Nanobody variants against a DUF6455 domain-containing protein

The target was a DUF6455 domain-containing protein from Rhodobacterales, possibly one domain of a longer chain. The site was a mostly helical surface with adjoining loops.

Target sequence: MTTPVPQREKMRRHTALFDDMAHRVGVDLQDSAISGALTMDEISHAVARCCGCDAPQHCAGLLRREVPMERPPNYCRNGDLLMRLKGDT

Starting nanobody, 126 residues: EVQLVESGGGVVQPGGSLRLSCAASGFIFSRHTMYWYRQAAGIERELIASISPSGRTYYVDSVKGRFTISRDNSENTMYLQMNSLRAEDTGLYYCAKLKSFLLFLLLGGALENYVWGQGTLVTVSS

A model of the two together, with the target as the first chain:
């Protein structure tokens, strides 16, 4: 039996997962936001997409390893965004 | 688990130099912005320098021209070269990384949004 995660905690968890995935594939979200390539609206939408992800445990497990990746896993709902930001650098 | 270990602190005369090191593990060092903070007695920790993955640097005015931040991604180590040291530079020096930039941006928070080392003490006295 699992206890439901409060919505605030779910958003917090998935925000961290998105940020970690960005770092893993070589996207610095801080630099992207400062440069204007990533807007606050896009950040909000990316977090919402990540909260709807069907594979958060697989994502978290993958991210616990210290292995660089060139692209997010195929199930990542932010894959297109991250690859765009990676290309802008 | 993320670990940051500072070293290189010590006692030095005014005008002297020290080089601090921060050994990092538990994350892909080359892909994260790294920070140096310092804390003098009775004062809140203050940011003094940062260095991005691409090598872009920031310094507070009080250390510009005297301190140089650098990183060696092959050794997972960040450095702070401190020259022309003054008594006001005395304090505990911490290296740090953000836990998550987006969480810092969206939820706010101060020092709790960072992972910290234990600090290395720098004492500038005659």
């Amino acid at each position: 039996m699992t206890t439901p995660v409060p919505q605030r905690e779910k958003m917090r968890r998935h925000t961290a997962l998105f940020d970690d995935m960005a770092h893993r594939v070589g996207v610095d979200l801080q630099d992207s936001a400062i440069s204007g390539a990533l807007t606050m609206d896009e950040i909000s939408h990316a977090v919402a997409r990540c909260c709807g992800c069907d594979a958060p445990q697989h994502c978290a497990g993958l991210l616990r390893r210290e292995v660089p990746m060139e692209r997010p896993p195929n199930y990542c709902r932010n894959g297109d965004l991250l690859m765009r930001l990676k290309g802008d650098t | 688990e993320v670990q940051l270990v500072e070293s290189g602190g010590g006692v030095v005369q005014p005008g002297g130099s020290l080089r601090l090191s921060c050994a990092a593990s538990g994350f892909i060092f080359s892909r994260h912005t790294m920070y140096w903070y310092r804390q003098a007695a009775g004062i809140e920790r203050e940011l003094i320098a940062s260095i991005s993955p691409s090598g872009r640097t920031y310094y507070v005015d009080s250390v510009k021209g005297r301190f140089t931040i650098s990183r060696d991604n092959s050794e997972n180590t960040m450095y702070l070269q401190m020259n022309s040291l003054r008594a006001e530079d005395t304090g505990l020096y911490y290296c740090a990384k953000l836990k998550s930039f987006l969480l810092f941006l969206l939820l706010g928070g101060a020092l709790e949004n960072y992972v910290w080392g234990q600090g290395t003490l720098v004492t500038v006295s005659s």

All structures and binding outcomes here were computed by a prediction model, and none was measured. Residues are numbered sequentially along each chain, not by an antibody scheme, and CDR1, CDR2 and CDR3 are the nanobody's binding loops. Each round mutated the best design so far, called the reference.

Round 1 changed L to D at position 102 and L to V at position 103, in CDR3. The starting design had no reliable placement on the target, so neither leucine had assignable contacts. The predicted binding outcome, against the reference, was a loss. The variant could not be placed either, leaving no structural explanation.

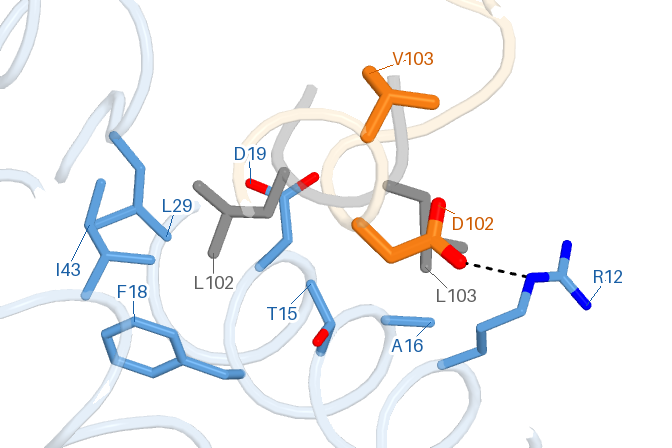
L to D at 102 and L to V at 103 near target T15 and F18, with old side chains gray, new ones orange and target residues blue. In every panel, a dashed line is a polar contact in that particular model; the description keeps to bonds found in a majority of the models.

Round 2 changed T to H at position 33 in CDR1 and L to T at position 98 in CDR3, again without known contacts. The model suggested that the pair hindered recognition of the target. The pose stayed uncertain, and so did the cause.

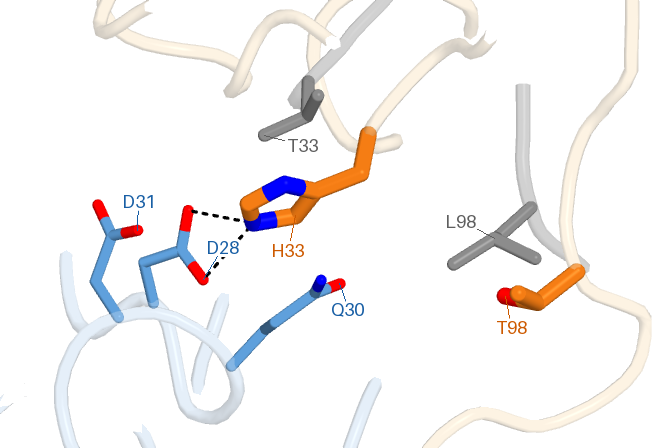
T to H at 33 and L to T at 98, with target D28, Q30 and D31.

Round 3 changed F to H at positions 27 and 101, in CDR1 and CDR3, replacing two rings whose partners were unknown. Predicted affinity was reduced. No dependable complex emerged to show why.

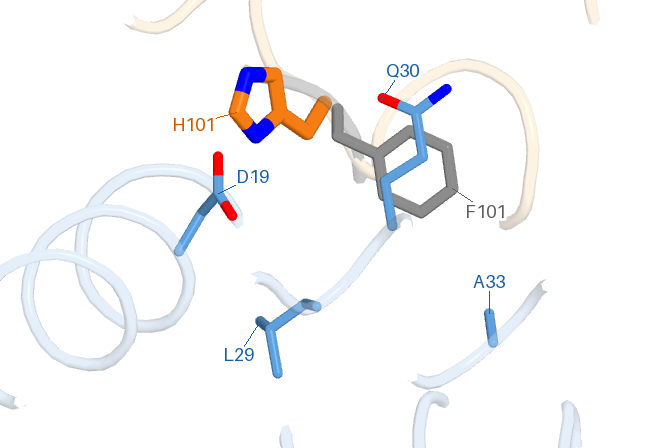
F to H at 101, with target D19, L29 and Q30.

Round 4 changed R to S at position 31 in CDR1 and L to Y at position 107 in CDR3, still on the unplaced starting design. The variant was expected to far surpass the reference in binding, and both mutations were carried forward. A clear pose appeared: binder S31 hydrogen-bonded to target H23 and lay against target G26, while binder Y107 rested on target R12. Removing a long, charged side chain may have helped, as may adding a ring, but the effects could not be separated.

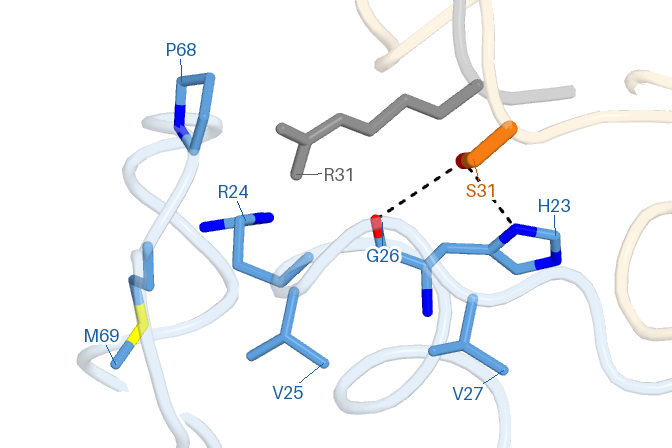
R to S at 31, with target H23, R24 and G26.

Round 5 changed Y to L at position 35 and S to P at position 100. The tyrosine had hydrogen-bonded to target Q30, and the serine to target D19. The computed binding outcome was a large loss, and the pose became unreliable again. Neither new side chain could hydrogen-bond, and proline, which restricts the backbone, may also have distorted CDR3.

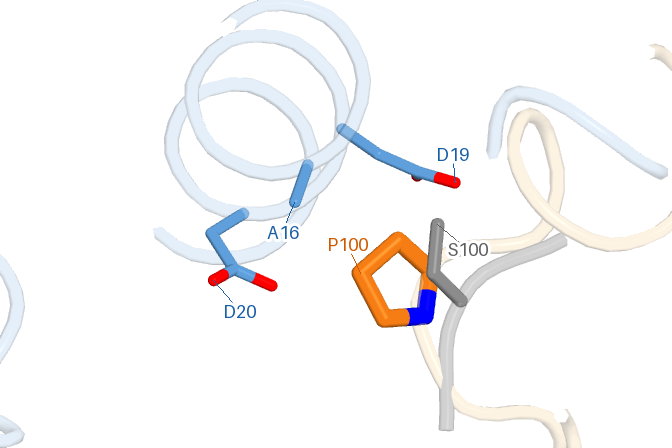
S to P at 100, with target A16, D19 and D20.

Round 6 changed T to V at position 33 and Y to H at position 35. The threonine had hydrogen-bonded to target D28 and touched target Q30, the tyrosine's partner. The model suggested that this hindered recognition. Binder V33 bonded to target D28 through its backbone, binder H35 only grazed target Q30, and binder S54 lost a bond to target D31. A thinner polar network probably outweighed a new contact between binder F101 and target A33.

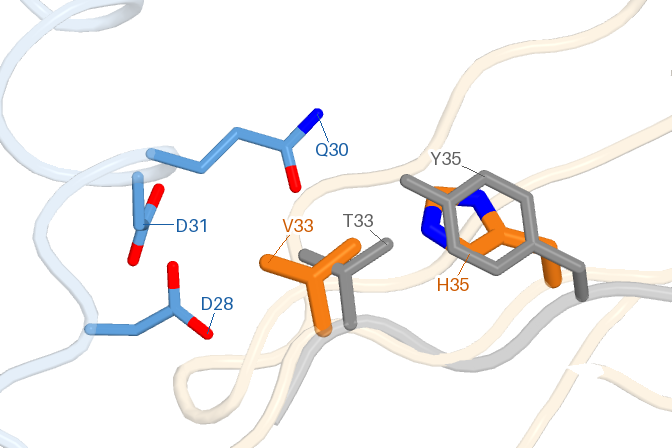
T to V at 33 and Y to H at 35, with target D28 and Q30.

Round 7 changed S to T at positions 31 and 54, where the serines had hydrogen-bonded to target H23 and D31, respectively. Predicted affinity was essentially unchanged, and the reference stayed. Binder T31 kept most of the serine's contacts, but T54 hardly reached target D31, and binder T33 lost a bond to target D28. The contacts did not explain why these losses were tolerated.

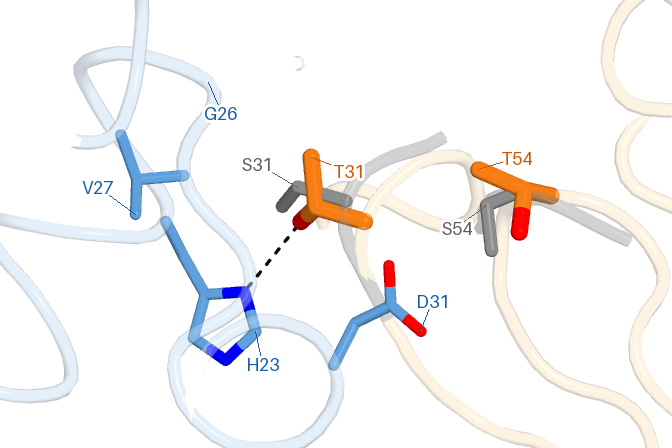
S to T at 31 and 54, with target H23, G26 and D31.

Round 8 changed S to H at position 31 and Y to H at position 35. The serine had contacted target H23 and G26, and the tyrosine had bonded to target Q30. The variant was expected to surpass the reference in binding, and both mutations were kept. Binder H31 bonded to the backbone of target H23 and lay against target G26, while binder H35 scarcely met target Q30. These contacts offered no obvious reason for the gain. The same mutation at 35 had appeared in the losing pair of round 6, so its companion apparently mattered.

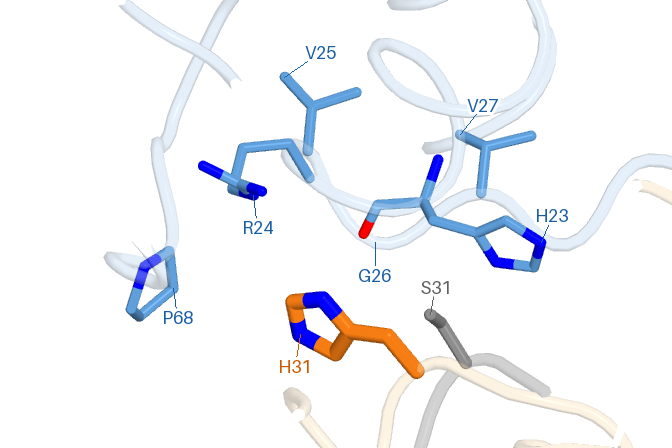
S to H at 31, with target H23, R24 and G26.

Round 9 changed H to T at position 32 and L to Q at position 103. The histidine had leaned on target H23, and the leucine on target R12, T15 and A16. Relative to the reference, the predicted binding outcome was a large loss. The variant had no trustworthy pose. Polar glutamine may have suited the leucine's patch poorly, though losing the histidine could also have contributed.

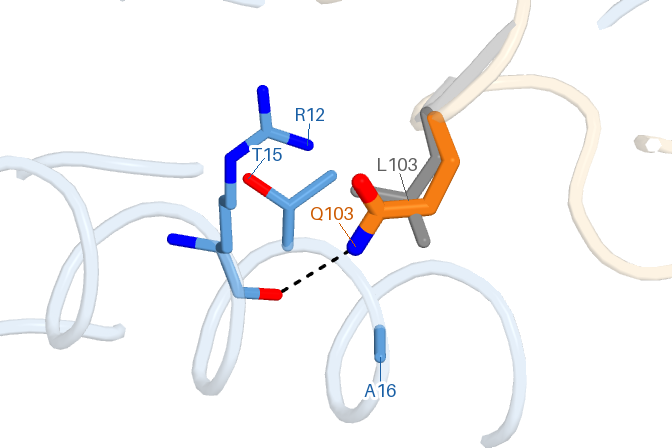
L to Q at 103, with target R12, T15 and A16.

Round 10 changed I to Y at position 28 and L to K at position 102. The isoleucine had touched target P68, while the leucine had nestled among target T15, F18, D19, L29 and I43. The model suggested greatly hindered recognition. Binder Y28 still touched target P68, but binder K102 left the largely hydrophobic pocket and lay near the positive target R12. Hydrogen bonds to target D19 and D31 also disappeared. An emptied pocket and charge repulsion were plausible causes.

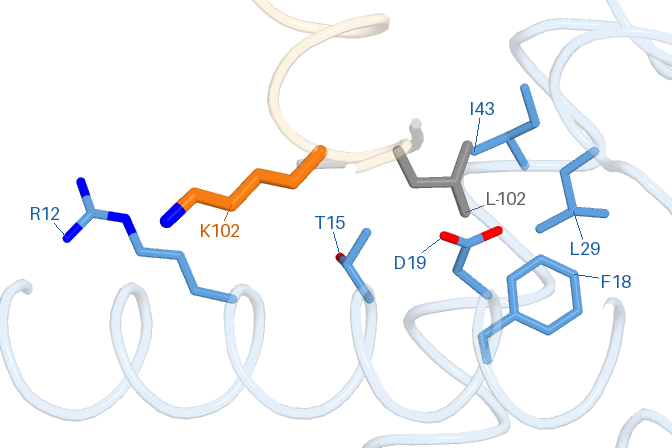
L to K at 102, with target R12, F18, L29 and I43.

Round 11 changed P to S at position 53 in CDR2 and A to G at position 110 in CDR3. The proline had rested on target D28, and the alanine had no lasting contact. Predicted affinity improved, and this variant became the reference. Binder S53 bonded to target D28 through both backbone and side chain, and binder L106 gained contact with target I43, although binder H31 lost one bond. Serine offers a backbone NH and a hydroxyl, both absent from proline, which probably suited the aspartate. Binder G110 made no steady contact, but an indirect contribution remained possible.

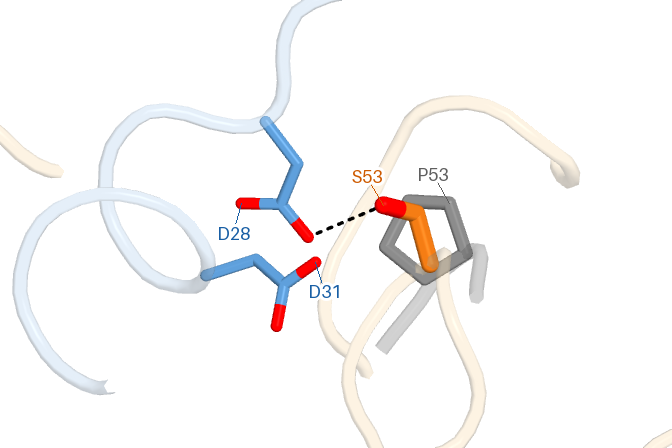
P to S at 53, with target D28 and D31.

Round 12 changed H to Y at position 35 and Y to L at position 107, restoring two starting residues. The histidine had brushed target Q30, and the tyrosine had covered target R12 and T15. The modelled binding outcome was a large loss. Binder Y35 regained its bond to target Q30, but binder L107 reached only target R12, and binder R56 lost contact with target S35. Reduced packing may have cost more than the hydrogen bond returned.

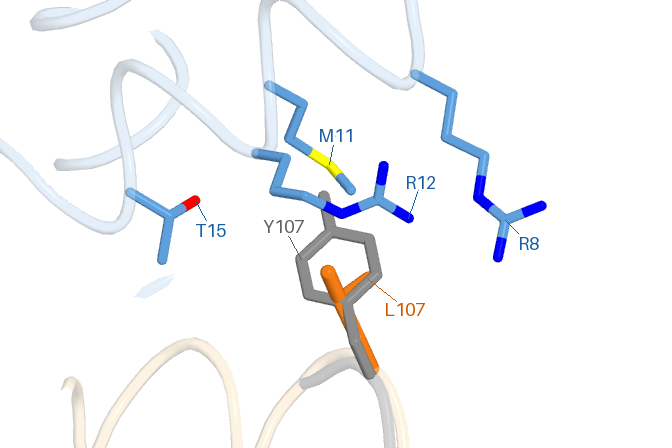
Y to L at 107, with target R12 and T15.

Round 13 changed H to R at position 31 and Y to F at position 107. The histidine had engaged target H23 and G26, and the tyrosine target R12 and T15. The model suggested that recognition suffered severely. Binder R31 bonded to target H23 and the backbone of R24, binder F107 spread over target R8, M11, R12 and T15, and binder T33 lost its backbone bond to target D28. The contacts gave no clear explanation, though the added charge or missing hydroxyl might have mattered.

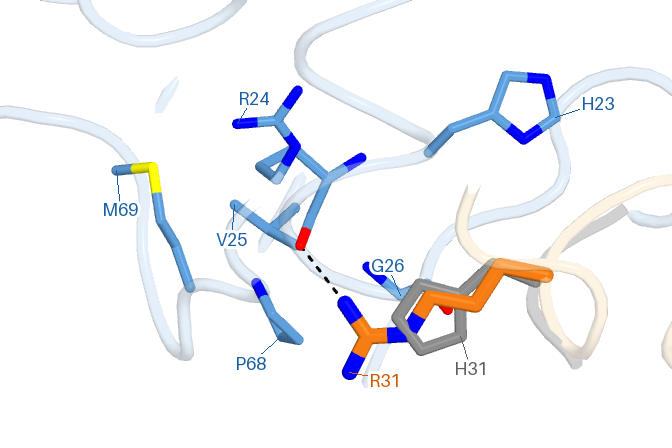
H to R at 31, with target H23, R24 and G26.

Round 14 changed L to H at position 102 and Y to S at position 107. The leucine had filled the pocket by target F18, and the tyrosine had lain on target R12 and T15. Predicted affinity was sharply reduced. Binder H102 stayed in the pocket and added a bond to target D19 but lost target L29, while binder S107 had no stable partner. Burying a polar ring and removing the tyrosine's broad surface were both likely costs.

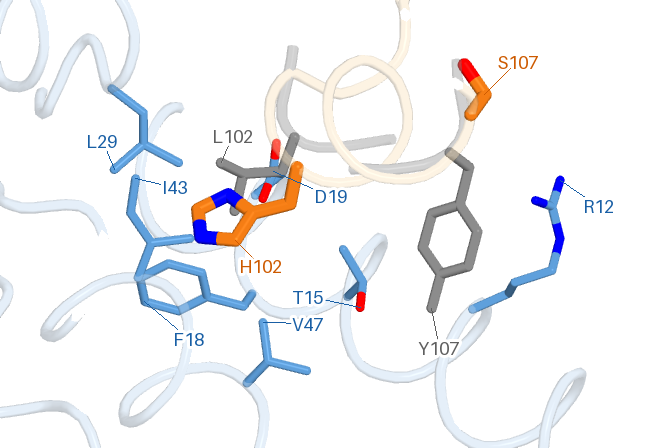
L to H at 102 and Y to S at 107, with target R12, F18 and D19.

Round 15 changed H to Y at position 31 and S to K at position 52. The old residues had bonded to the backbone of target H23 and to target D31, respectively. The variant was expected to fall far short of the reference in binding. Both replacements touched those partners without hydrogen-bonding, and binder T33 and S53 lost backbone bonds to target D28. Extra bulk probably disrupted the close polar fit, even though lysine's charge complemented the aspartates.

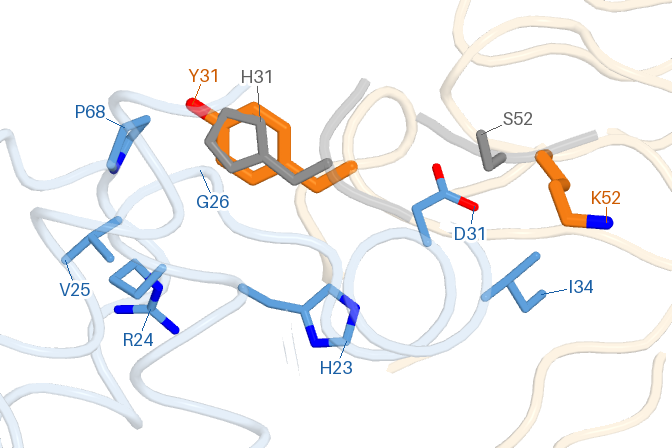
H to Y at 31 and S to K at 52, with target H23 and D31.

Round 16 changed S to D at position 53 and S to G at position 54, whose serines had bonded to target D28 and D31, respectively. The predicted binding outcome was a large loss. Binder D53 kept a backbone bond but put negative charge beside both aspartates, G54 had no steady contact, and neighbouring S52 lost its bond to target D31. Repulsion and lost hydrogen bonds probably acted together.

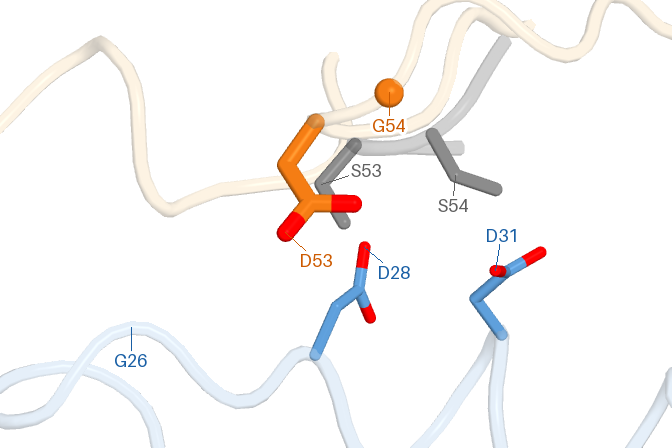
S to D at 53 and S to G at 54, with target D28 and D31.

Round 17 changed L to V at position 102 and L to S at position 106. The first leucine had occupied the pocket, and both had touched target I43. The model suggested that the pair hindered recognition. Binder V102 retained target T15, F18 and D19 but missed L29 and I43, while binder S106 merely skimmed target T15. The shorter side chains seemingly lacked the reach to cover this hydrophobic surface.

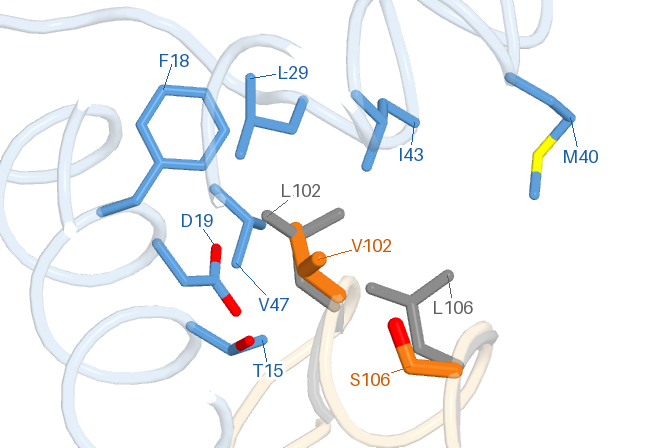
L to V at 102 and L to S at 106, with target F18, L29 and I43.

Round 18 changed L to D at position 98 and L to Q at position 106. The former leucine had grazed target Q30, and the latter had rested on target I43. Computed affinity was greatly reduced. Binder D98 remained marginal, and Q106 made only faint contacts around target M40 and I43. Lost hydrophobic packing was a plausible cause, and the new charge may also have unsettled CDR3.

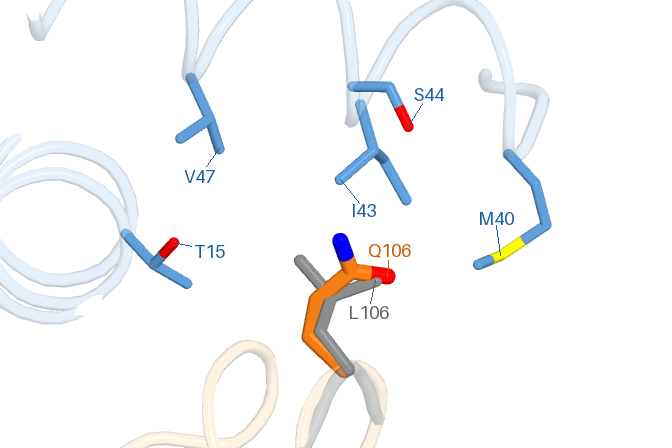
L to Q at 106, with target M40, I43 and S44.

Round 19 changed G to E at position 26 and L to F at position 103. The glycine had lightly touched target E66, and the leucine had fitted against target R12, T15 and A16. The variant was expected to bind far less well than the reference. Binder E26 still hardly met target E66, while binder F103 shifted to target R8, M11 and R12, and binder Y107 lost target R12. The ring may have been too bulky for the leucine's place, though repulsion between the glutamates could not be excluded.

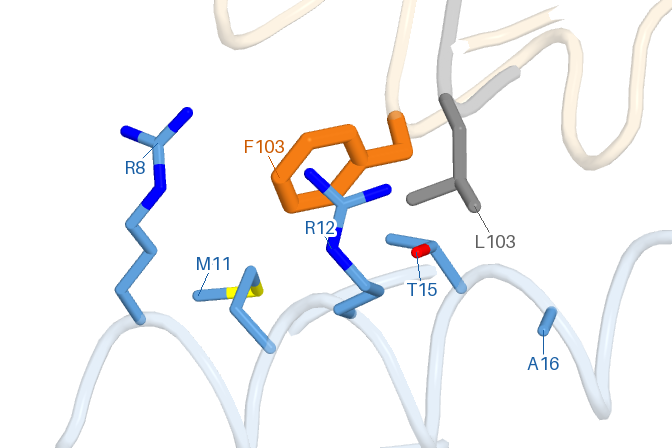
L to F at 103, with target R8, M11 and R12.

The best design overall came from round 11. It differed from the start by H31, H35, S53, Y107 and G110, had a confidently modelled interface, and was predicted to bind far better.

Final sequence: EVQLVESGGGVVQPGGSLRLSCAASGFIFSHHTMHWYRQAAGIERELIASISSSGRTYYVDSVKGRFTISRDNSENTMYLQMNSLRAEDTGLYYCAKLKSFLLFLLYGGGLENYVWGQGTLVTVSS

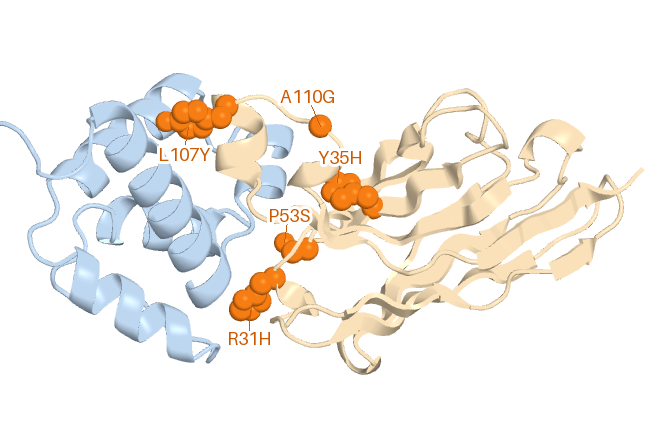
The final complex, with the target pale blue, the binder pale orange and side chains differing from the start as orange spheres.

The predictions favored a hydrophobic CDR3 against the target's helices. Binder L102 filled the pocket by target F18, L29 and I43, binder L103 covered target T15 and A16, binder L105 and L106 met target M40 and I43, and binder Y107 lay over target R12 and T15. Binder S100 and the backbones of F101 and L102 tied this loop to target D19.

Beside that patch, the predictions favored small hydrogen-bonding side chains: binder T33 and S53 for target D28, and binder S52 and S54 for target D31, supported by a salt bridge from binder R56. Histidines at binder positions 31 and 32 engaged target H23.

Because mutations came in pairs, individual preferences remained inferences. The predictions argued against charged, polar or shorter residues at binder position 102, glutamine or phenylalanine at 103, polar residues at 106 and replacing the tyrosine at 107. They also disfavored arginine or tyrosine at 31, proline at 100, and bulk or negative charge where CDR2 faced the target's aspartates.